The target was an NAD(P)-dependent oxidoreductase of the SDR family from Amycolatopsis, and the sequence used may represent one domain of it. Its site comprised a β-strand and the surrounding helices and loops, against which a 93-residue minibinder laid its fourth strand and second helix. All structures and binding effects described here were computed, and none came from measurement.

Target sequence: MIRAFAPALGSNGGGAILNVLSNLSWLSYDENNAYAVAKSAEWSLTNGVRLELAGQGTLVSGVVFGPTATETMRTHASDAVMNDPVDIVRTALDGIEAGTTEIIADRFGAEAKAALSGPPRGFVLETVPRG

Starting binder sequence: SEEEEEEEELFRAFARLRPEKVRLRDGEEVEAAFRPSRREFGGGFVLYMAALEIKSPGGRRRPIIINAFADDEDDEDFFRMFMAAFSDLLKNN

In silico complex, binder last:
Amino acid sequence: MIRAFAPALGSNGGGAILNVLSNLSWLSYDENNAYAVAKSAEWSLTNGVRLELAGQGTLVSGVVFGPTATETMRTHASDAVMNDPVDIVRTALDGIEAGTTEIIADRFGAEAKAALSGPPRGFVLETVPRG
Amino acid sequence: SEEEEEEEELFRAFARLRPEKVRLRDGEEVEAAFRPSRREFGGGFVLYMAALEIKSPGGRRRPIIINAFADDEDDEDFFRMFMAAFSDLLKNN
Repeated sequence: MIRAFAPALGSNGGGAILNVLSNLSWLSYDENNAYAVAKSAEWSLTNGVRLELAGQGTLVSGVVFGPTATETMRTHASDAVMNDPVDIVRTALDGIEAGTTEIIADRFGAEAKAALSGPPRGFVLETVPRG
Repeated sequence: SEEEEEEEELFRAFARLRPEKVRLRDGEEVEAAFRPSRREFGGGFVLYMAALEIKSPGGRRRPIIINAFADDEDDEDFFRMFMAAFSDLLKNN
């Protein structure tokens, strides 16, 4: 139940902003570079907006997740394991209630984030298996 | 460019989505509305965004703004599913 969520956000004057991001903020495939660049920029924008709004007490969070069962995804990847959108929304709202600024909502997001501290991954041809 | 034209078309599609009123379990009515926006950065870089704003007209709840970026057709579908899931969570737990 997210009824407790609303009062917690009301403790500040500014409410909450939740940005919908992607594990591709931190990982690239060949043939998907424009999307990954956009999601990386959106992650950086989320961090910058967090600084801009800190003075007014607005929580600025990003939710990061991988493949999710949207209508479009179901028609393209019928056999793939995908997140249930309800689970992602629940995880995101729980994170906002907890004051979490970076909500990593699935294993794909967690793996992509962890990889940032290692060698670069997801660059063209030699580093990302097709699949 | 083709990419800029596609992003602008998606941005307009988000802007055409109608506001939705959602009744919470305690009877309070909140309003969910898409709010398109366009943000420019130095060097001529432009980012199109669509926000889903959830607010209480009575002022009992602080607003929640959920942003998706209008650079993917899947983002529009996801926003619709996000709203449906959000409404279900508010009504059922």

Initially, the binder's fourth strand paired through its backbone with target Ala16, Leu18 and Val20, while its second helix covered target Pro85, Val86 and Val89. Each variant was built on the running best, and its substitutions were retained only if it became the new running best. Below, substituted residues always belong to the binder and their contact partners to the target.

The first variant had valine in place of Ile65, whose backbone paired with Ala16 and Leu18, and proline in place of Asp71, which lay near Glu42. It was predicted to bind better than the starting design and became the running best. In a shifted pose, Val65 kept the pairing and touched Phe5, while Pro71 rested on Ala34 and Tyr35. Relief of the repulsion between two carboxylates may have contributed.

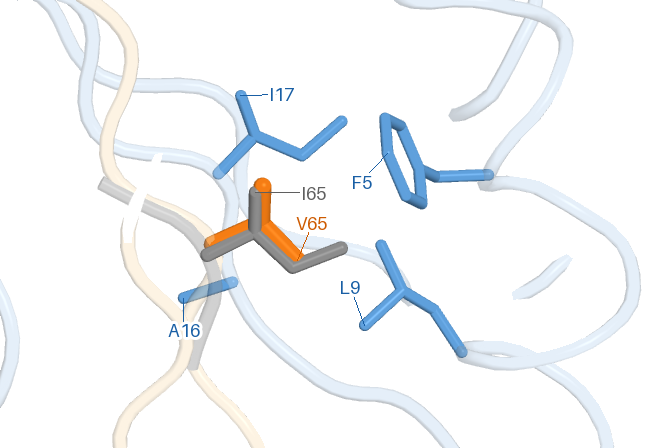
Valine in place of Ile65 near target Phe5, Leu9 and Ala16, with the old side chain gray, the new one orange and target residues blue. These views use one predicted model apiece and draw its polar contacts as dashes; the text goes by what most predictions agree on, which may be fewer bonds.

Asparagine was next put in place of Phe41, which touched Met1, and tryptophan in place of Ala70, which touched Tyr35. With these changes, the binder was predicted to bind worse. Trp70 additionally reached Lys39, but Asn41 made no stable contact, and binder Asp74 and Asp75 lost interactions with Tyr35. The bulky indole may have disturbed its neighbours.

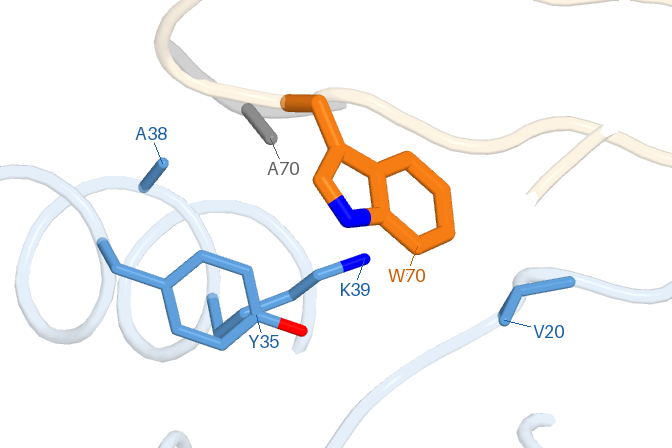
Tryptophan in place of Ala70, with target Tyr35, Ala38 and Lys39.

Glutamate in place of Arg61, which had no lasting contact, was combined with leucine in place of Ile64, which lay against Ala16 and Ile96. The predicted outcome was a loss of affinity. Glu61 likewise stayed clear of the target, and Leu64 lost Ile96 as the pose moved. Leucine lacks the β-branching that favors strands, which may have mattered here.

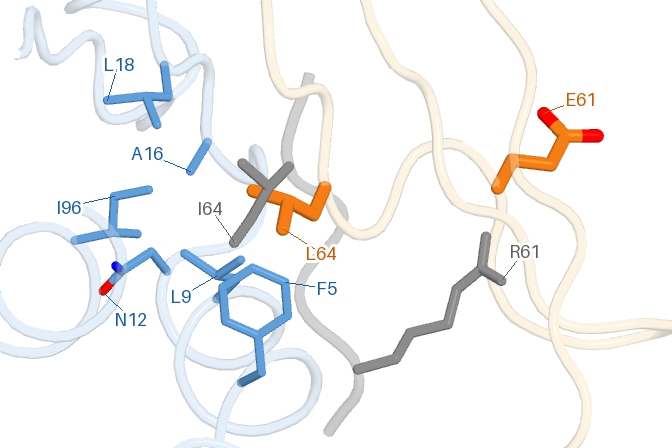
Leucine in place of Ile64 and glutamate in place of Arg61, with target Ala16, Leu18 and Ile96.

Another variant carried isoleucine in place of Leu47, a neighbour of Met1, and glutamate in place of Phe69, which packed against Ala38 and Glu42 and formed backbone hydrogen bonds to Lys39 and Glu42. Its affinity was estimated to be far below that of the running best. No reliable complex emerged, so new contacts could not be assigned, but exchanging an aromatic ring for a carboxylate beside Glu42 plausibly combined lost packing with repulsion.

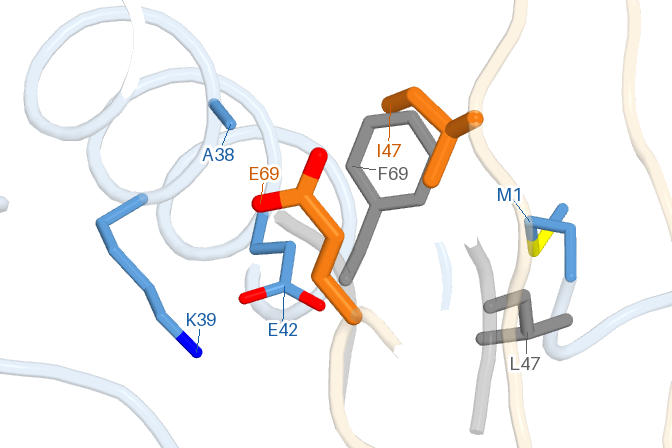
Glutamate in place of Phe69 and isoleucine in place of Leu47, with target Met1, Ala38 and Glu42.

Binder Asn67 paired with the backbone of Leu18 and Val20 and hydrogen-bonded to Asn19, while binder Phe86 covered Val89 and Leu93. With glutamate in place of Asn67 and proline in place of Phe86, predicted binding worsened. Glu67 kept the pairing and touched Ile2 but lost Asn19. Pro86 made no persistent contact, and binder Ala85 lost Pro85 and Val86, consistent with proline distorting the helix.

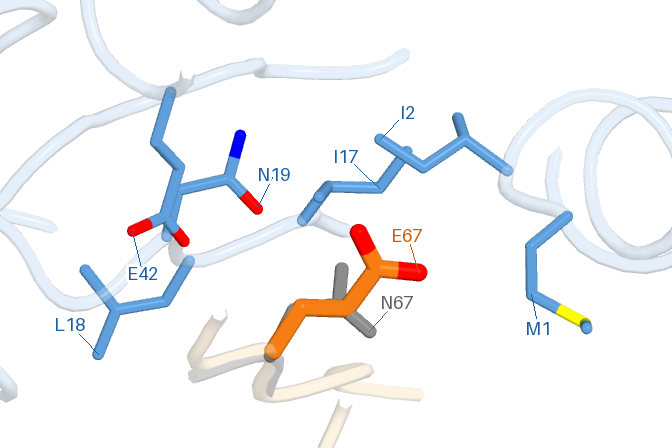
Glutamate in place of Asn67, with target Ile2, Leu18 and Asn19.

Leucine was then introduced in place of both Met49, which touched Phe5, and Ala70, beside Tyr35. Relative to the running best, this variant was expected to bind worse. Its placement was too uncertain for contacts to explain the result, although both enlargements of Ala70 had now accompanied predicted losses, suggesting limited room.

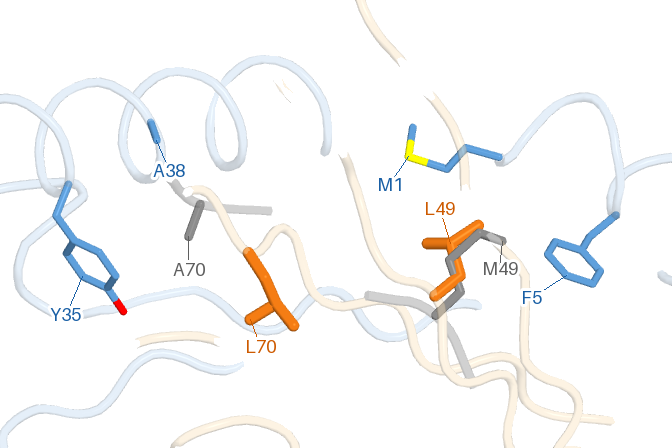
Leucine in place of Met49 and Ala70, with target Phe5 and Tyr35.

Leucine in place of Asp75, which hydrogen-bonded to Tyr35 and formed a salt bridge with Lys39, came with tyrosine in place of Phe82, which contacted Val20, Phe65 and Val89. The binder was expected to bind about equally well, and the running best stood. Leu75 lost both partners, and Tyr82 kept Val20 and Phe65. The salt bridge therefore appeared dispensable.

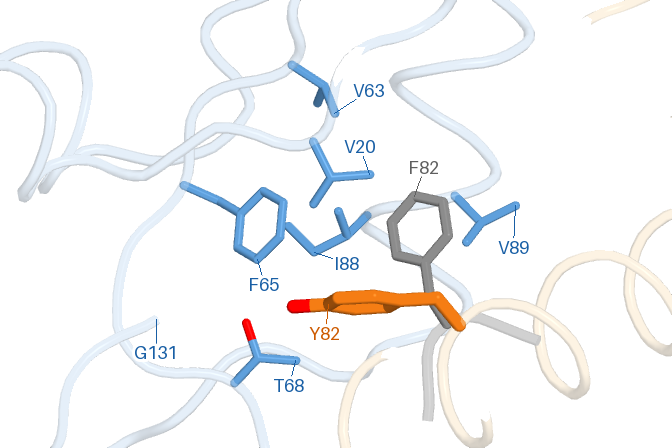
Tyrosine in place of Phe82, with target Val20, Phe65 and Val89.

Tyrosine in place of Pro71, which rested on Ala34 and Tyr35, was paired with asparagine in place of Asp75, the partner of Tyr35 and Lys39. The prediction was reduced affinity. Tyr71 kept the same partners, Asn75 only grazed Tyr35, and binder Phe69 lost its hold on Glu42. Since Asp75 had seemed replaceable, losing proline's rigidity in the loop was the likelier cause.

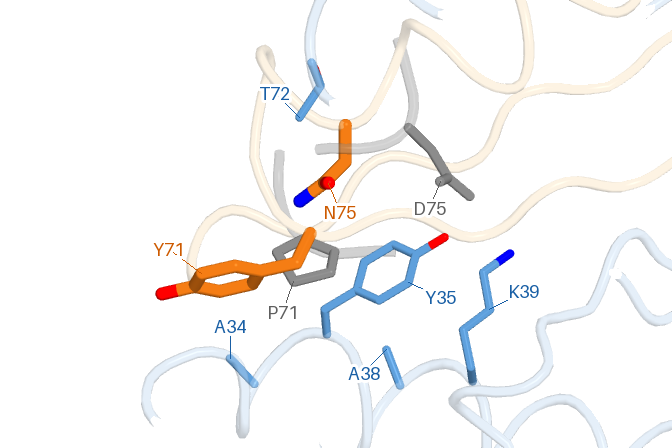
Tyrosine in place of Pro71 and asparagine in place of Asp75, with target Ala34, Tyr35 and Lys39.

Methionine in place of Ile66, which touched Leu18, and histidine in place of Asn67, bonded to Leu18, Asn19 and Val20, altered adjacent strand positions. Affinity was estimated to be close to that of the running best. Met66 retained Leu18, and His67 preserved the hydrogen bonds while touching Ile2, so each apparently did its predecessor's job.

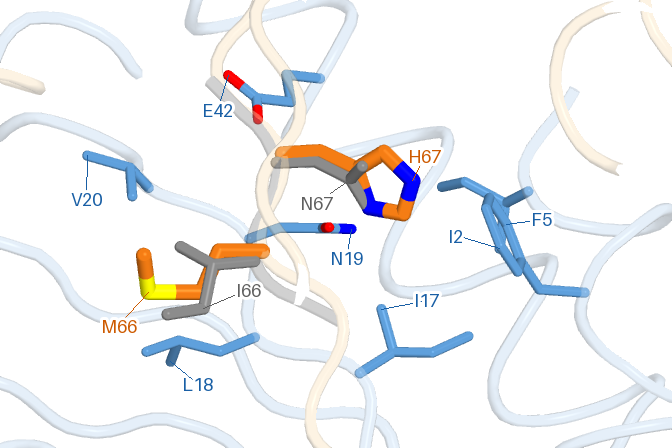
Histidine in place of Asn67 and methionine in place of Ile66, with target Ile2, Leu18, Asn19 and Val20.

A broader variant had leucine in place of Asn67 in the paired strand, glutamate in place of Asp74 beside Tyr35, asparagine in place of Asp75 beside Tyr35 and Lys39, and asparagine in place of Leu89, which covered Val86, Val89 and Arg90. Modelled binding held. Leu67 kept the pairing and touched Ile17, Glu74 and Asn75 scarcely met the target, and Asn89 hydrogen-bonded to Arg90 and the Val86 backbone. Position 89 of the binder thus seemed to tolerate a polar group.

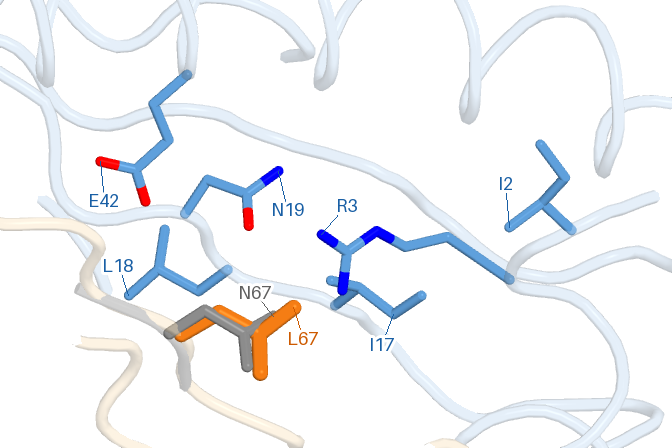
Leucine in place of Asn67, with target Ile17, Leu18 and Asn19.

Leucine in place of Glu2 and Glu7, neither in steady contact, accompanied alanine in place of Asn67, the partner of Asn19, and tyrosine in place of Phe78, which touched Thr70. This variant was predicted to bind about as well as the running best. Leu2 stayed away, Leu7 reached Phe5, and Tyr78 added Phe65 and Met73. Ala67 kept only the backbone pairing, suggesting that the bond to Asn19 was not essential.

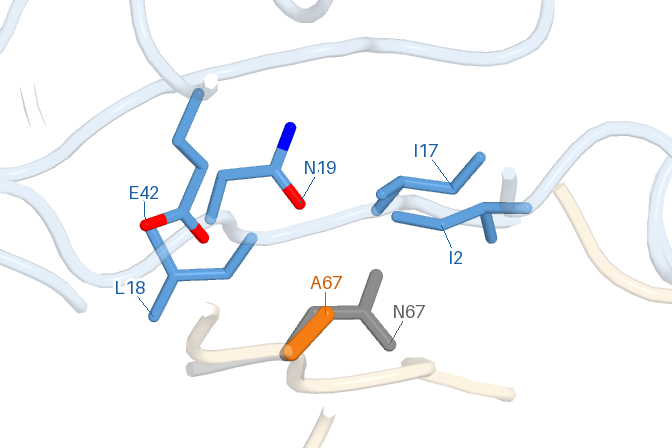
Alanine in place of Asn67, with target Leu18 and Asn19.

Threonine was put in place of Pro63, which touched Leu9, Asn12 and Gly15 and paired with Ala16, and glutamate in place of Leu89, over Val86, Val89 and Arg90. The binder was predicted to bind better, and both substitutions were carried forward. In an adjusted pose, Thr63 kept only the pairing, while Glu89 touched Leu93 and formed a salt bridge with Arg90. Charge complementarity and threonine's preference for strands could each have helped.

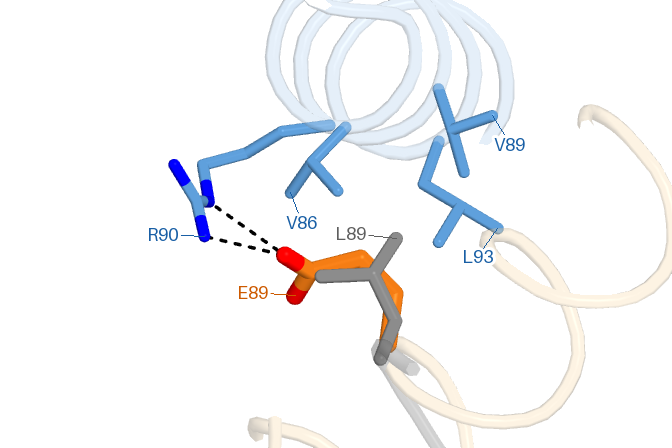
Glutamate in place of Leu89, with target Val89, Arg90 and Leu93.

Tyrosine was then tried in place of both Phe69, against Ala38 and Glu42, and Phe78, against Val20, Phe65, Thr68 and Thr70. The computed outcome was a loss of affinity. The pose moved, and Tyr69 kept its contacts while Tyr78 lost Val20 and Thr68. Because Tyr78 had been tolerated in an earlier combination, the contacts did not establish which hydroxyl, if either alone, was responsible.

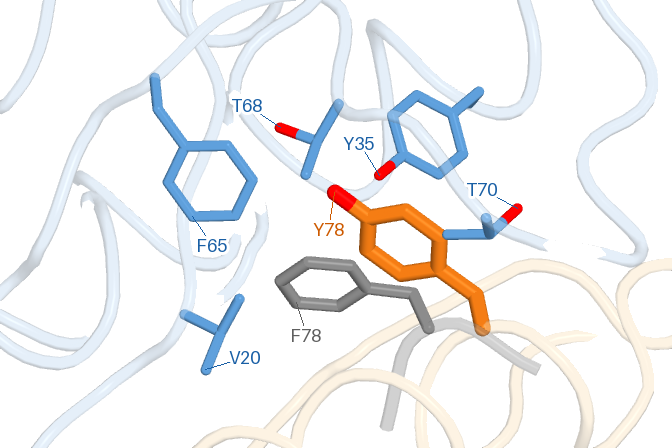
Tyrosine in place of Phe78, with target Val20, Phe65, Thr68 and Thr70.

Methionine in place of Glu2, which lacked a stable partner, came with leucine in place of Ala85, which touched Val86 and Val89. The estimated affinity exceeded that of the running best, which this variant replaced. Met2 remained off the interface, whereas Leu85 also reached Pro85, and binder Met81 and Phe86 gained Pro85 and Ile96, respectively. The larger side chain probably filled this hydrophobic patch more completely.

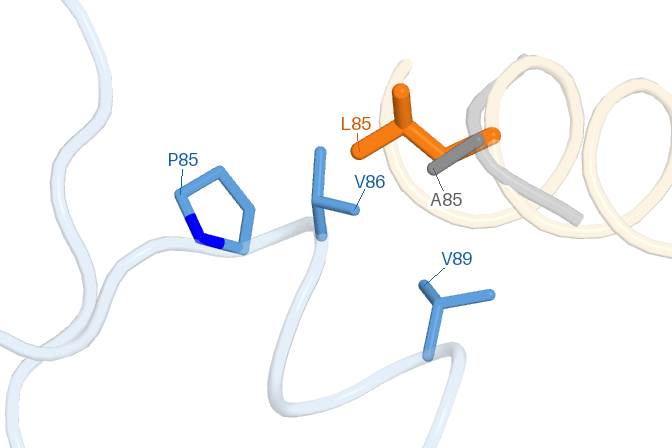
Leucine in place of Ala85, with target Pro85, Val86 and Val89.

Tyrosine in place of Glu6, which had no regular contact, was combined with glycine in place of Asn67, bonded to Leu18, Asn19 and Val20. Predicted binding worsened. The binder shifted, and Tyr6 hydrogen-bonded to Asn19 and touched Leu45 and Val49. Gly67 stayed paired, but binder Ile64 and Ile66 lost their packing, as might happen if glycine loosened the strand.

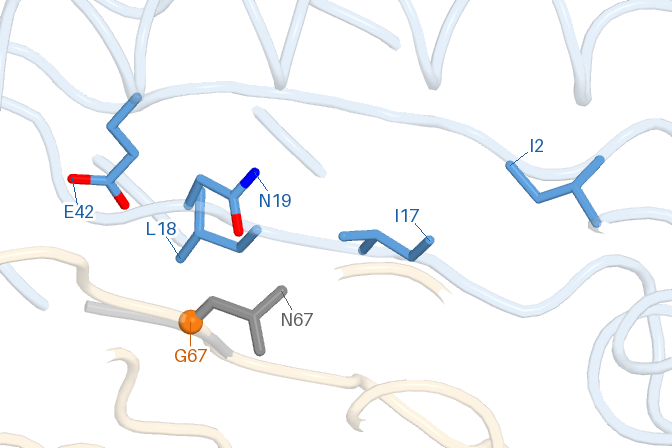
Glycine in place of Asn67, with target Ile17, Leu18 and Asn19.

Arginine in place of Glu4 and tyrosine in place of Glu6, both without steady partners, were joined by valine in place of Ile66, on Leu18, and serine in place of Ala68, which brushed Val20, Lys39 and Glu42. This variant was predicted to bind better and became the running best. Arg4 and Tyr6 made no stable contact, Val66 kept Leu18, and Ser68 hydrogen-bonded to Lys39. That bond offered a plausible explanation, though its effect was not isolated.

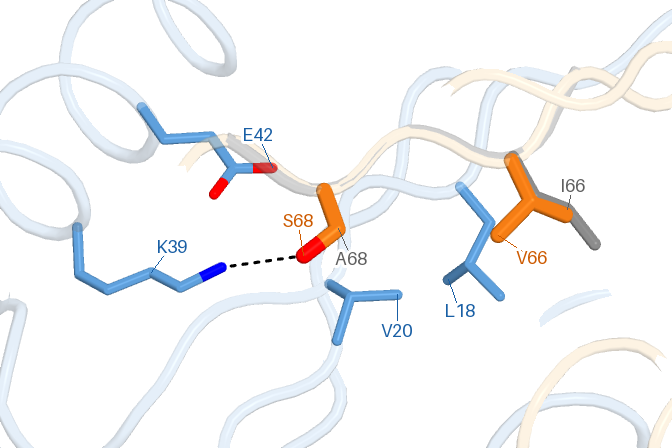
Serine in place of Ala68 and valine in place of Ile66, with target Leu18 and Lys39.

Isoleucine was put in place of Glu3, near the like-charged Glu71, and leucine in place of Phe69, which now contacted Met1, Ala38 and Glu42. The binder was expected to bind worse. In a displaced pose, Ile3 touched Leu45, while Leu69 kept its backbone bonds but lost Met1 and Ala38. Leucine may have been too small to span these partners.

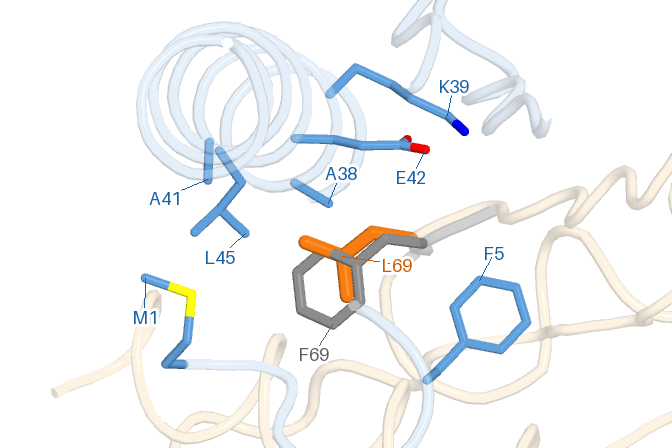
Leucine in place of Phe69, with target Met1, Ala38 and Glu42.

Isoleucine in place of Glu3, near Glu71, was also paired with glycine in place of Asn67, which now touched Phe5 besides making its hydrogen bonds. The predicted outcome was weaker binding. Ile3 again reached Leu45, Gly67 kept only the pairing, and binder Arg25 lost its salt bridges with Asp94 and Glu97. Each substitution had appeared in another unfavorable variant, so either could have contributed.

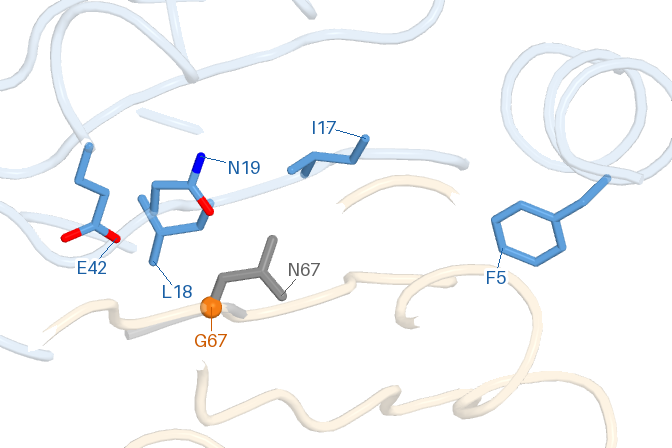
Glycine in place of Asn67, with target Phe5, Leu18 and Asn19.

The best design overall carried Met2, Arg4, Tyr6, Thr63, Val65, Val66, Ser68, Pro71, Leu85 and Glu89. It was predicted to bind far better than the starting design, with a confidently modelled interface.

Final binder sequence: SMEREYEEELFRAFARLRPEKVRLRDGEEVEAAFRPSRREFGGGFVLYMAALEIKSPGGRRRTIVVNSFAPDEDDEDFFRMFMALFSDELKNN

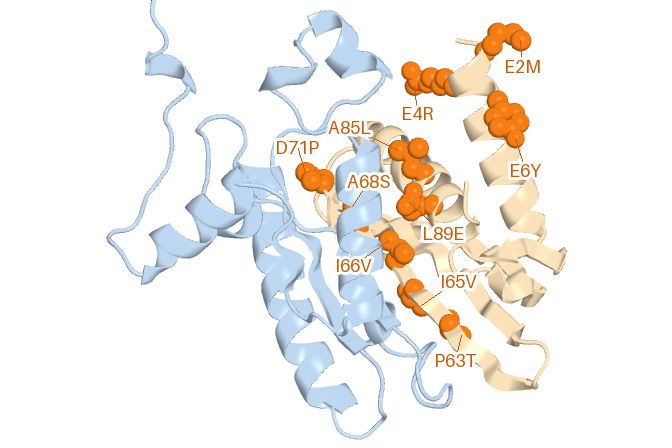
The final complex, with the target pale blue, the binder pale orange and side chains differing from the start as orange spheres.

Taken together, the predictions favored a binder strand paired with target Ala16, Leu18 and Val20, with β-branched residues at binder positions 63 to 66. Position 67 accepted varied side chains, although both glycine variants fared worse. Beyond it, they favored serine at 68 toward target Lys39, phenylalanine at 69 against target Met1, Ala38 and Glu42, and alanine at 70 and proline at 71 beside target Tyr35. On the binder helix, they favored hydrophobic residues at 78, 81, 82, 85 and 86 over the surface from target Phe65 to Val89 and Leu93, with glutamate at 89 facing target Arg90. The features to avoid, inferred from combined substitutions, were carboxylates near target Glu42, replacement of binder Phe69, bulk at binder position 70 and proline within the contacting helix.